A leucine in a short helix near the start of the target chain is the most distinctive residue of this site, because two loops of the starting nanobody meet on it. The target is a bacterial UBP-type domain-containing protein, possibly just one domain of it. All structures and effects on binding described here come from computational prediction, with no laboratory measurement behind them.

Target sequence: MAQECAHLDQIRITDTDKHVCEDCVKTGSSWVHLRLCLSCGHVGCCDSSPNRHASKHFITSGHPLVRSIEAGESWVWCYVDRVVAGELAE

Starting nanobody: QVQLQESGGGLVQAGGSLRLSCAASGRTDSIYSMGWFRKAPGKEREFVAAILLNYNFVYYADSVKGRFAFSRDNAKNTVYLQMNSLKPEDTAVYYCVASSYDSISRIIRGEPDYWGQGTQVTVSS

The predicted pose of the binder on its target:
Amino acid sequence: MAQECAHLDQIRITDTDKHVCEDCVKTGSSWVHLRLCLSCGHVGCCDSSPNRHASKHFITSGHPLVRSIEAGESWVWCYVDRVVAGELAE
Amino acid sequence: QVQLQESGGGLVQAGGSLRLSCAASGRTDSIYSMGWFRKAPGKEREFVAAILLNYNFVYYADSVKGRFAFSRDNAKNTVYLQMNSLKPEDTAVYYCVASSYDSISRIIRGEPDYWGQGTQVTVSS
């Protein structure tokens, strides 16, 4: 059985020209990898980063889907369903 | 009002590749998602993959993930399914499907608005 995420209708943006964690730059903090919120375009740092801003954005906004914007990665993660929800086609 | 025409099917040896195409015509401005189903003899129709066209977002069935790749031609309302590392169990009639619903969930649940006529894929060992 395919594992369907229930939140795929909340996708509104899938690409960005931003290359920084938006919240980290406000405090001069560092990040490891970046995630793009697929509902509003927020770019935040991953859970391996000290501040975990992408997860914090999910908590405050309720927006369930992020994608990796690291080179060579196309996966989409759903925080609510806790699954890889799909990927971006080339 | 929407017609879907598949092509690219055929006979291939196990381990080989095929590329299926699906061209949409008619009132294509209302199509938001497209996908593929397959029907093998003695089996139920099986979801293969679907794309949300405006966002290039794709969802694959577990049985084809990593072997099949979905793409589209931006200019022609045409989608493609690149099928690599083919196995005899991939033998089926492949149907292009489409939906006017702004989500791929209808396709994933087997409820698309439009079905093509199908193209035969046969993978021999």

Numbering is sequential along each chain, without an antibody scheme. The binder's CDR2 runs along the target's C-terminal strand and sets Phe57 against that leucine, Leu8, while CDR3 reaches Leu8 and Glu4. Every mutation is in the binder, and the starting design is the first running best.

The first variant combines Y55W and D102K. CDR2's Tyr55 rests against target Ile11, Arg12 and Thr14, with a backbone hydrogen bond to Thr14, while CDR3's Asp102 has no lasting contact. With both mutations made, predicted recognition of the target deteriorates sharply. The model cannot place the binder reliably, and either the larger ring or the charge reversal could be responsible.

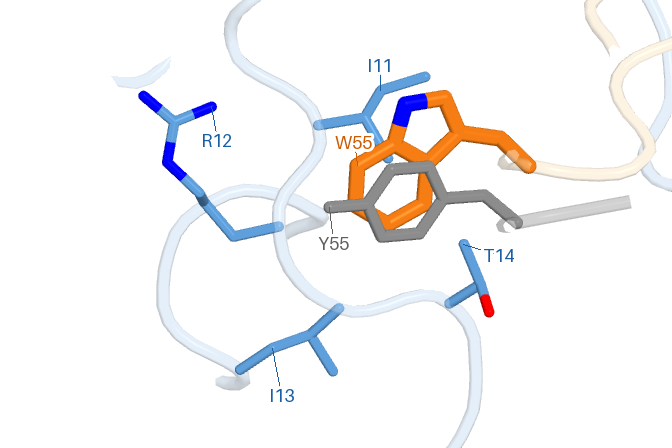
Y55W beside target Ile11 to Thr14, with the old side chain gray, the new one orange and target residues blue. The close-ups each come from a single predicted structure, whose polar contacts are dashed; the text follows the consensus of the predictions, so the two can differ.

L52V and N56K both fall in CDR2. Leu52 has no regular partner, whereas Asn56 lies against target Ala89 and hydrogen-bonds to its backbone. With this pair, the binder likely ranks far below the running best. No dependable complex emerges, and the two effects cannot be separated.

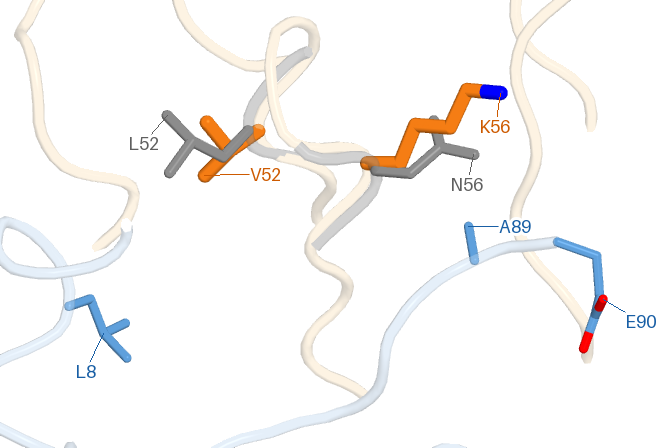
N56K and L52V, with target Leu8, Ala89 and Glu90.

P112A replaces a CDR3 proline that does not consistently reach the target. This variant is predicted to be much the same as the running best in binding, and is not kept. Ala112 also stays clear, and although binder Tyr59 loses its contacts with target Gln3, they appear to matter little.

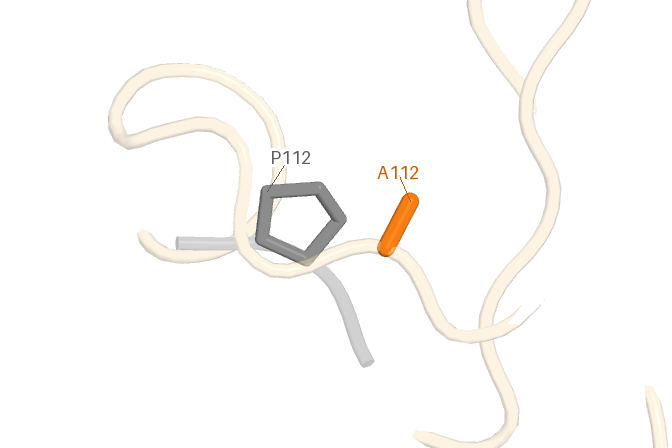
P112A, with no target residue near enough to draw.

V58I adds a methyl group in CDR2, where Val58 pairs its backbone with target Glu87 and leans on Ala89. The variant is predicted to bind the target worse and is set aside. Its placement is uncertain, and the contacts do not explain why.

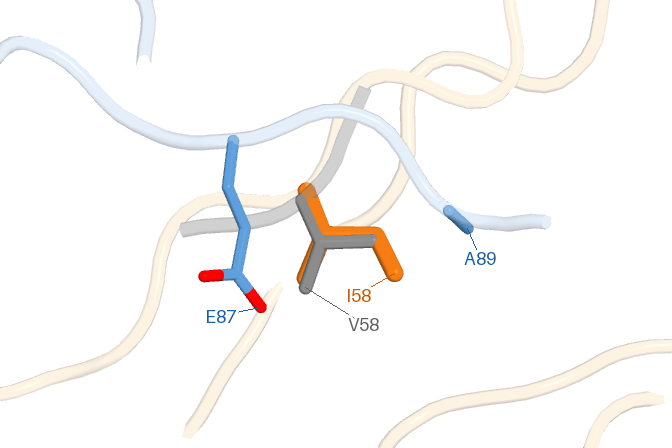
V58I beside target Glu87 and Ala89.

The next variant pairs V58I, at that same strand contact, with S105R in CDR3, where Ser105 only grazes target Glu4. Predicted binding improves, and this becomes the running best. Ile58 keeps the valine's contacts, while Arg105 lies against Glu4 and forms a salt bridge with it. Binder Arg109 also bridges to Glu4, Tyr59 bonds to the Glu4 backbone, and Ser103 bonds to target Asp9. Asn56 loses a hydrogen bond to Ala89, and Tyr59 no longer rests on Gln3. Since V58I alone does worse, the gain probably comes from the arginine, whose long, positive side chain suits this acidic patch.

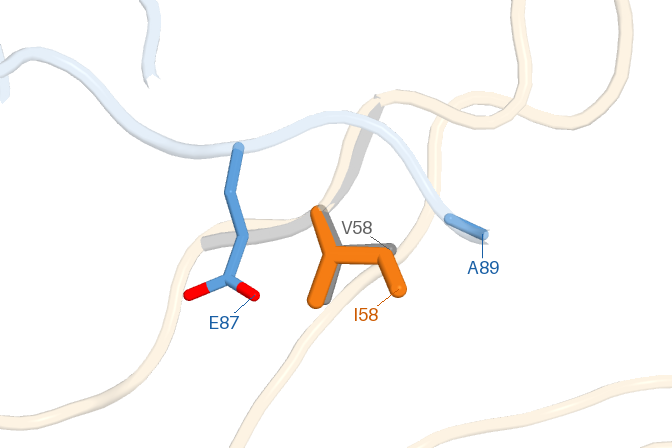
V58I in the double variant, with target Glu87 and Ala89.

D102S removes a negative charge from a residue that now just brushes target Asp9. In this variant, predicted recognition is far poorer, with no settled binding position. So faint a contact does not explain the loss. Both variants that replace Asp102 fare badly, so it may help shape CDR3.

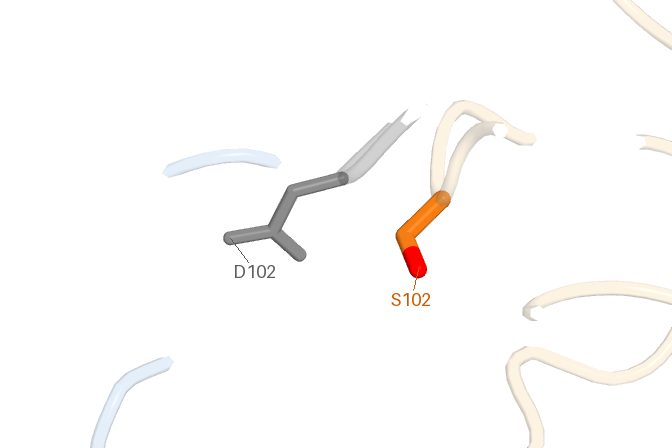
D102S, with no target residue within drawing range.

S103T and R105K alter the serine bonded to target Asp9 and the arginine bridging to Glu4. Should both be made, recognition is expected to deteriorate greatly. The complex is no longer well defined. Threonine's branch may crowd the loop, or lysine may be a poor substitute for arginine's broad guanidinium group.

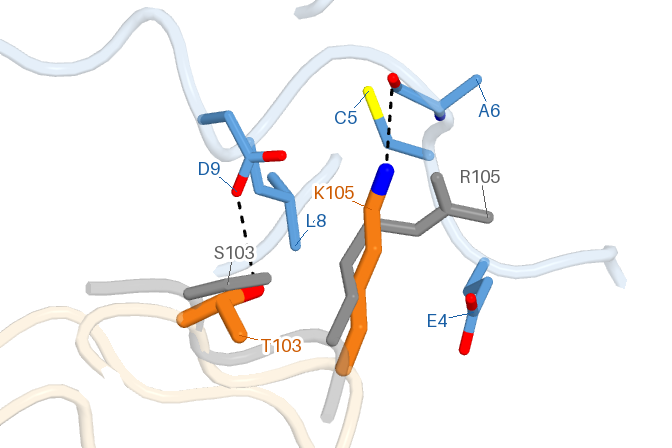
R105K and S103T, with target Glu4, Ala6, Leu8 and Asp9.

Y55N and F57W change two CDR2 aromatics. Tyr55 covers target Ile11, Arg12 and Thr14, and Phe57 sits among Leu8, Ile11, Val76, Ala85 and Gly86. With these mutations, the binder likely ranks far below the running best, and its position is unresolved. Asparagine gives up a broad packing surface and tryptophan may overfill the hydrophobic patch, but neither is tested alone.

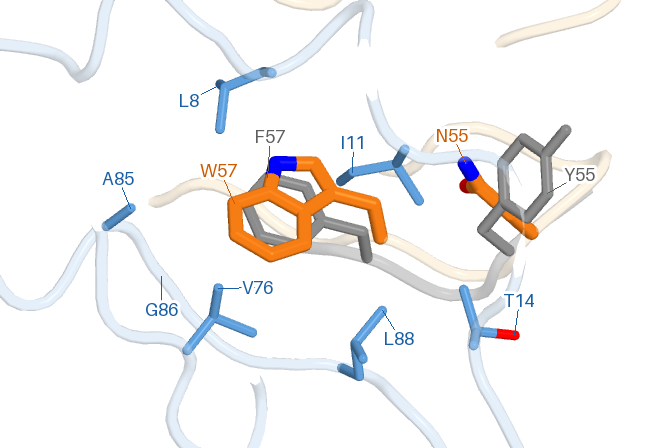
F57W and Y55N, with target Leu8, Ile11, Thr14, Val76 and Ala85.

I104L reshapes the CDR3 side chain that presses on target Leu8. This variant is predicted to be a much weaker binder than the running best, with no reliable docking arrangement. The two residues are isomers, so the position of the branch probably matters, either for the fit against Leu8 or for the loop's shape.

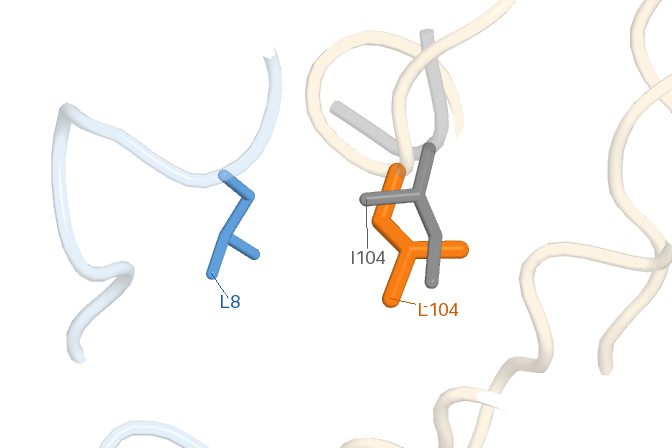
I104L next to target Leu8.

I108V shortens the CDR3 residue resting on target Glu4. The variant is predicted to bind the target far worse, and no trustworthy complex forms. Valine may simply be too short to fill the space.

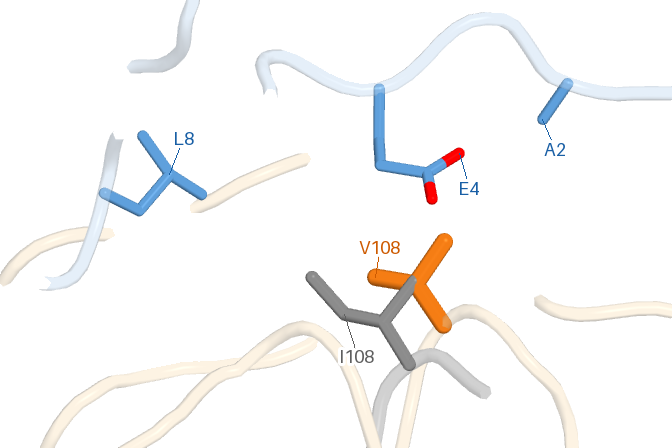
I108V with target Ala2, Glu4 and Leu8.

I108L changes the same Glu4 contact while preserving its volume. Modelled binding deteriorates steeply, and the binder's placement is unclear. Size alone therefore cannot explain both results, and the position seems to need isoleucine's length and branching together.

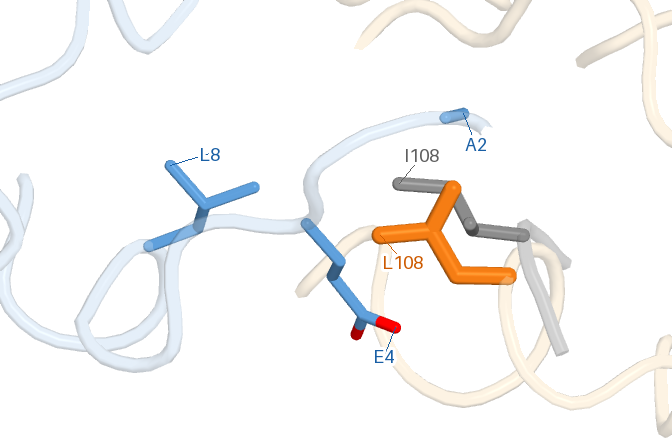
I108L amid target Ala2, Glu4 and Leu8.

N56D puts an acid where Asn56 pairs with target Ala89, and the accompanying F57Y adds a hydroxyl to the ring seated among Leu8, Ile11 and Val76. In this variant, predicted recognition is much poorer, without a credible bound arrangement. The aspartate could be repelled by nearby target acids, or the hydroxyl could be stranded among nonpolar groups.

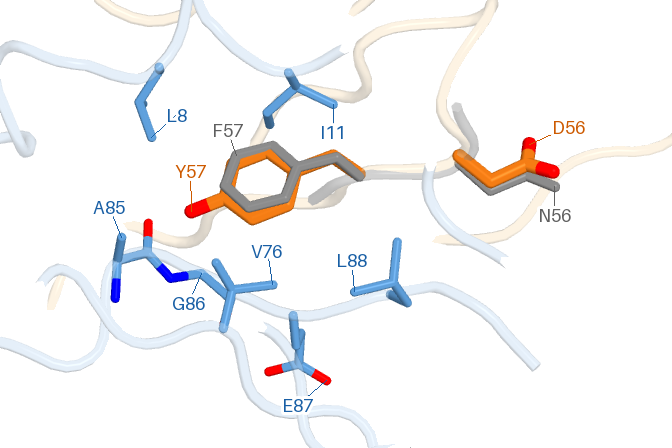
F57Y and N56D overlaid on the running best's pose, with target Leu8, Ile11, Val76 and Ala85 to Leu88.

S103R and R105Y replace the binder's hydrogen bond partner for target Asp9 and one of its salt bridge partners for Glu4. Should both be made, recognition is expected to fall off sharply. The model finds no convincing complex. Tyrosine cannot form the salt bridge, and arginine may be too bulky at 103, so moving the charge along the loop apparently does not compensate.

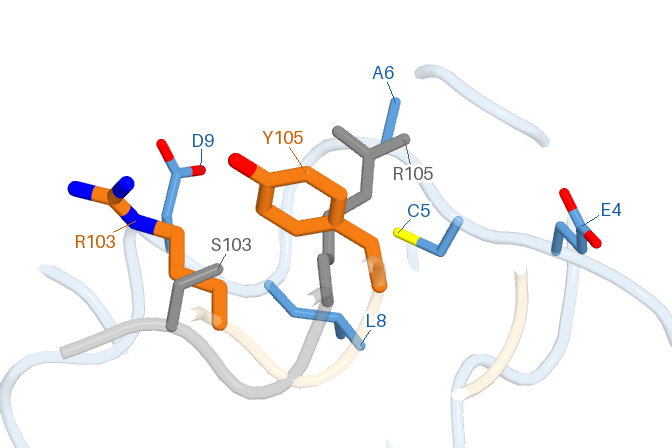
R105Y and S103R, with target Glu4, Ala6, Leu8 and Asp9.

I107V trims a CDR3 residue that has no persistent target contact. With it, the binder likely ranks above the running best, and the mutation is carried forward. Val107 also stays off the target, but binder Arg105 now lies against target Asp9. The benefit is presumably indirect, perhaps a small adjustment of the loop.

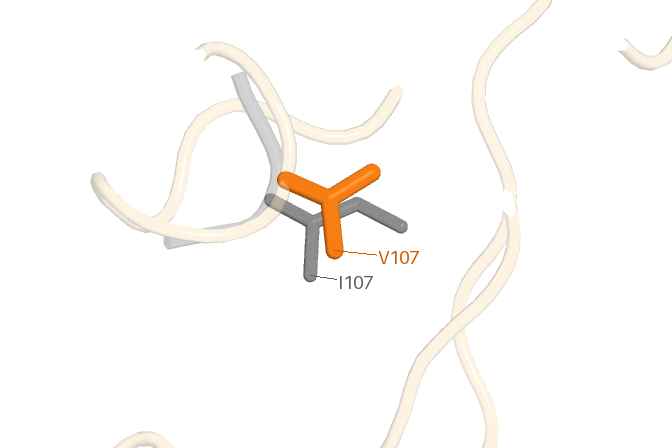
I107V, with no target residue close enough to appear.

N56R lengthens the CDR2 residue that rests on target Ala89 and pairs with its backbone. This variant is predicted to be a stronger binder than the running best and takes its place. Arg56 keeps the backbone pairing, restores the other hydrogen bond to Ala89, lies along target Leu88 and forms a salt bridge with Asp15. These gains appear to outweigh the like charge of nearby target Arg67. Arginine's reach may matter as well as its charge, although the earlier lysine came with L52V and is not a clean comparison.

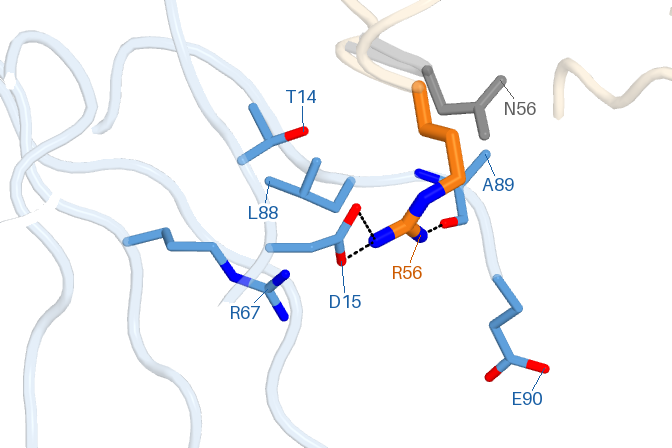
N56R with target Asp15, Arg67, Leu88 and Ala89.

F57Y is next combined with R109P. Phe57 occupies the target's hydrophobic patch around Leu8 and Val76, and Arg109 bridges to Glu4. The variant is predicted to bind the target far worse, with no assured position on it. Proline removes the charge and constrains the backbone. F57Y is suspect too, having appeared in two poor variants, but it is never isolated.

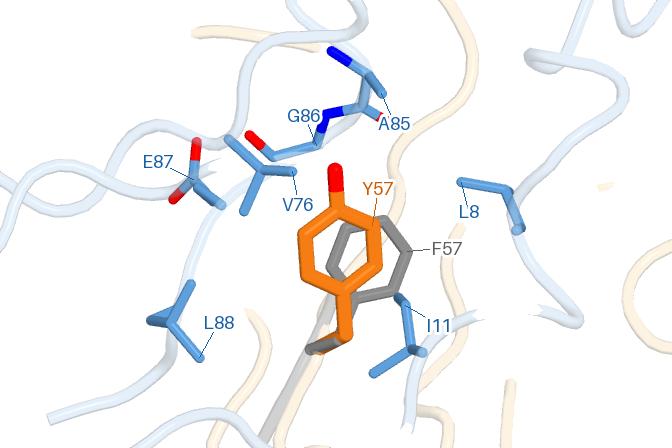
F57Y superposed on the running best's pose, with target Leu8, Ile11, Val76, Ala85 and Gly86.

I58L changes the residue that pairs with the backbone of target Glu87 and touches Ala89. Predicted binding remains comparable, and Ile58 stays. Leu58 preserves both contacts and also leans on Glu87. A backbone hydrogen bond can survive such a swap, which may explain the tolerance in this design.

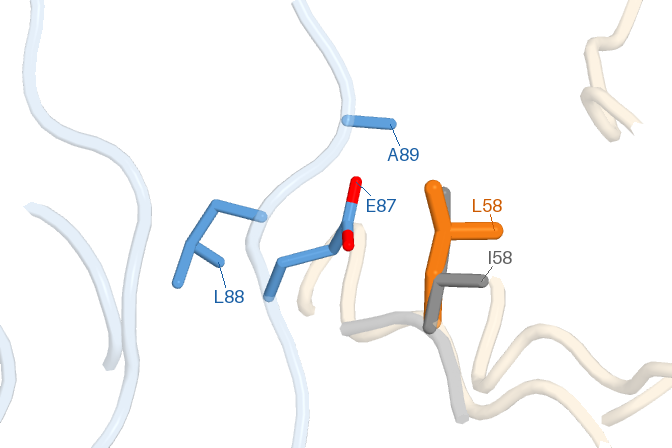
I58L beside target Glu87, Leu88 and Ala89.

The best design overall carries N56R, V58I, S105R and I107V. It is predicted to bind far better than the starting nanobody, and its interface is modelled with confidence.

Final nanobody: QVQLQESGGGLVQAGGSLRLSCAASGRTDSIYSMGWFRKAPGKEREFVAAILLNYRFIYYADSVKGRFAFSRDNAKNTVYLQMNSLKPEDTAVYYCVASSYDSIRRVIRGEPDYWGQGTQVTVSS

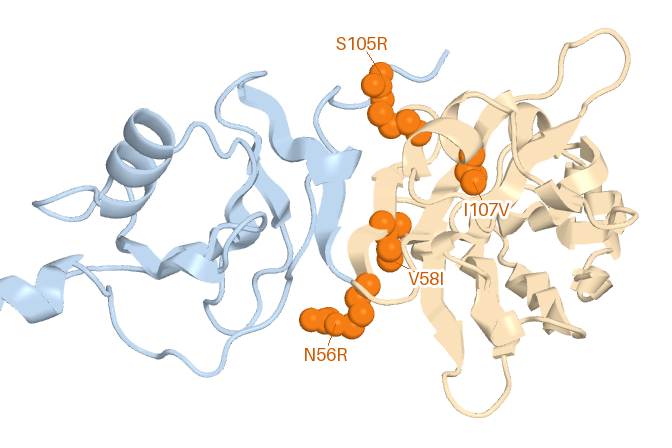
The final complex, with the target pale blue, the binder pale orange and the side chains that differ from the start as orange spheres.

The predictions favor a binder that covers the target's hydrophobic patch and meets the acids on either side with arginines. In CDR2, that means Phe57 on target Leu8, Ile11 and Val76, Tyr55 along Ile11 to Thr14, and Arg56 reaching Asp15. The backbone at binder positions 56 and 58 pairs with target Ala89 and Glu87, and either isoleucine or leucine serves at 58. In CDR3, they favor Arg105 and Arg109 at target Glu4, the small Ser103 at Asp9, isoleucines at 104 and 108, and valine at 107.

They disfavor even conservative swaps at binder Ile104 and Ile108, as well as replacing Asp102 despite its minimal contact. Variants that alter Tyr55, Phe57, Ser103 or either of those CDR3 arginines also fare poorly, though always with a second mutation, so the case for each of these residues is less certain.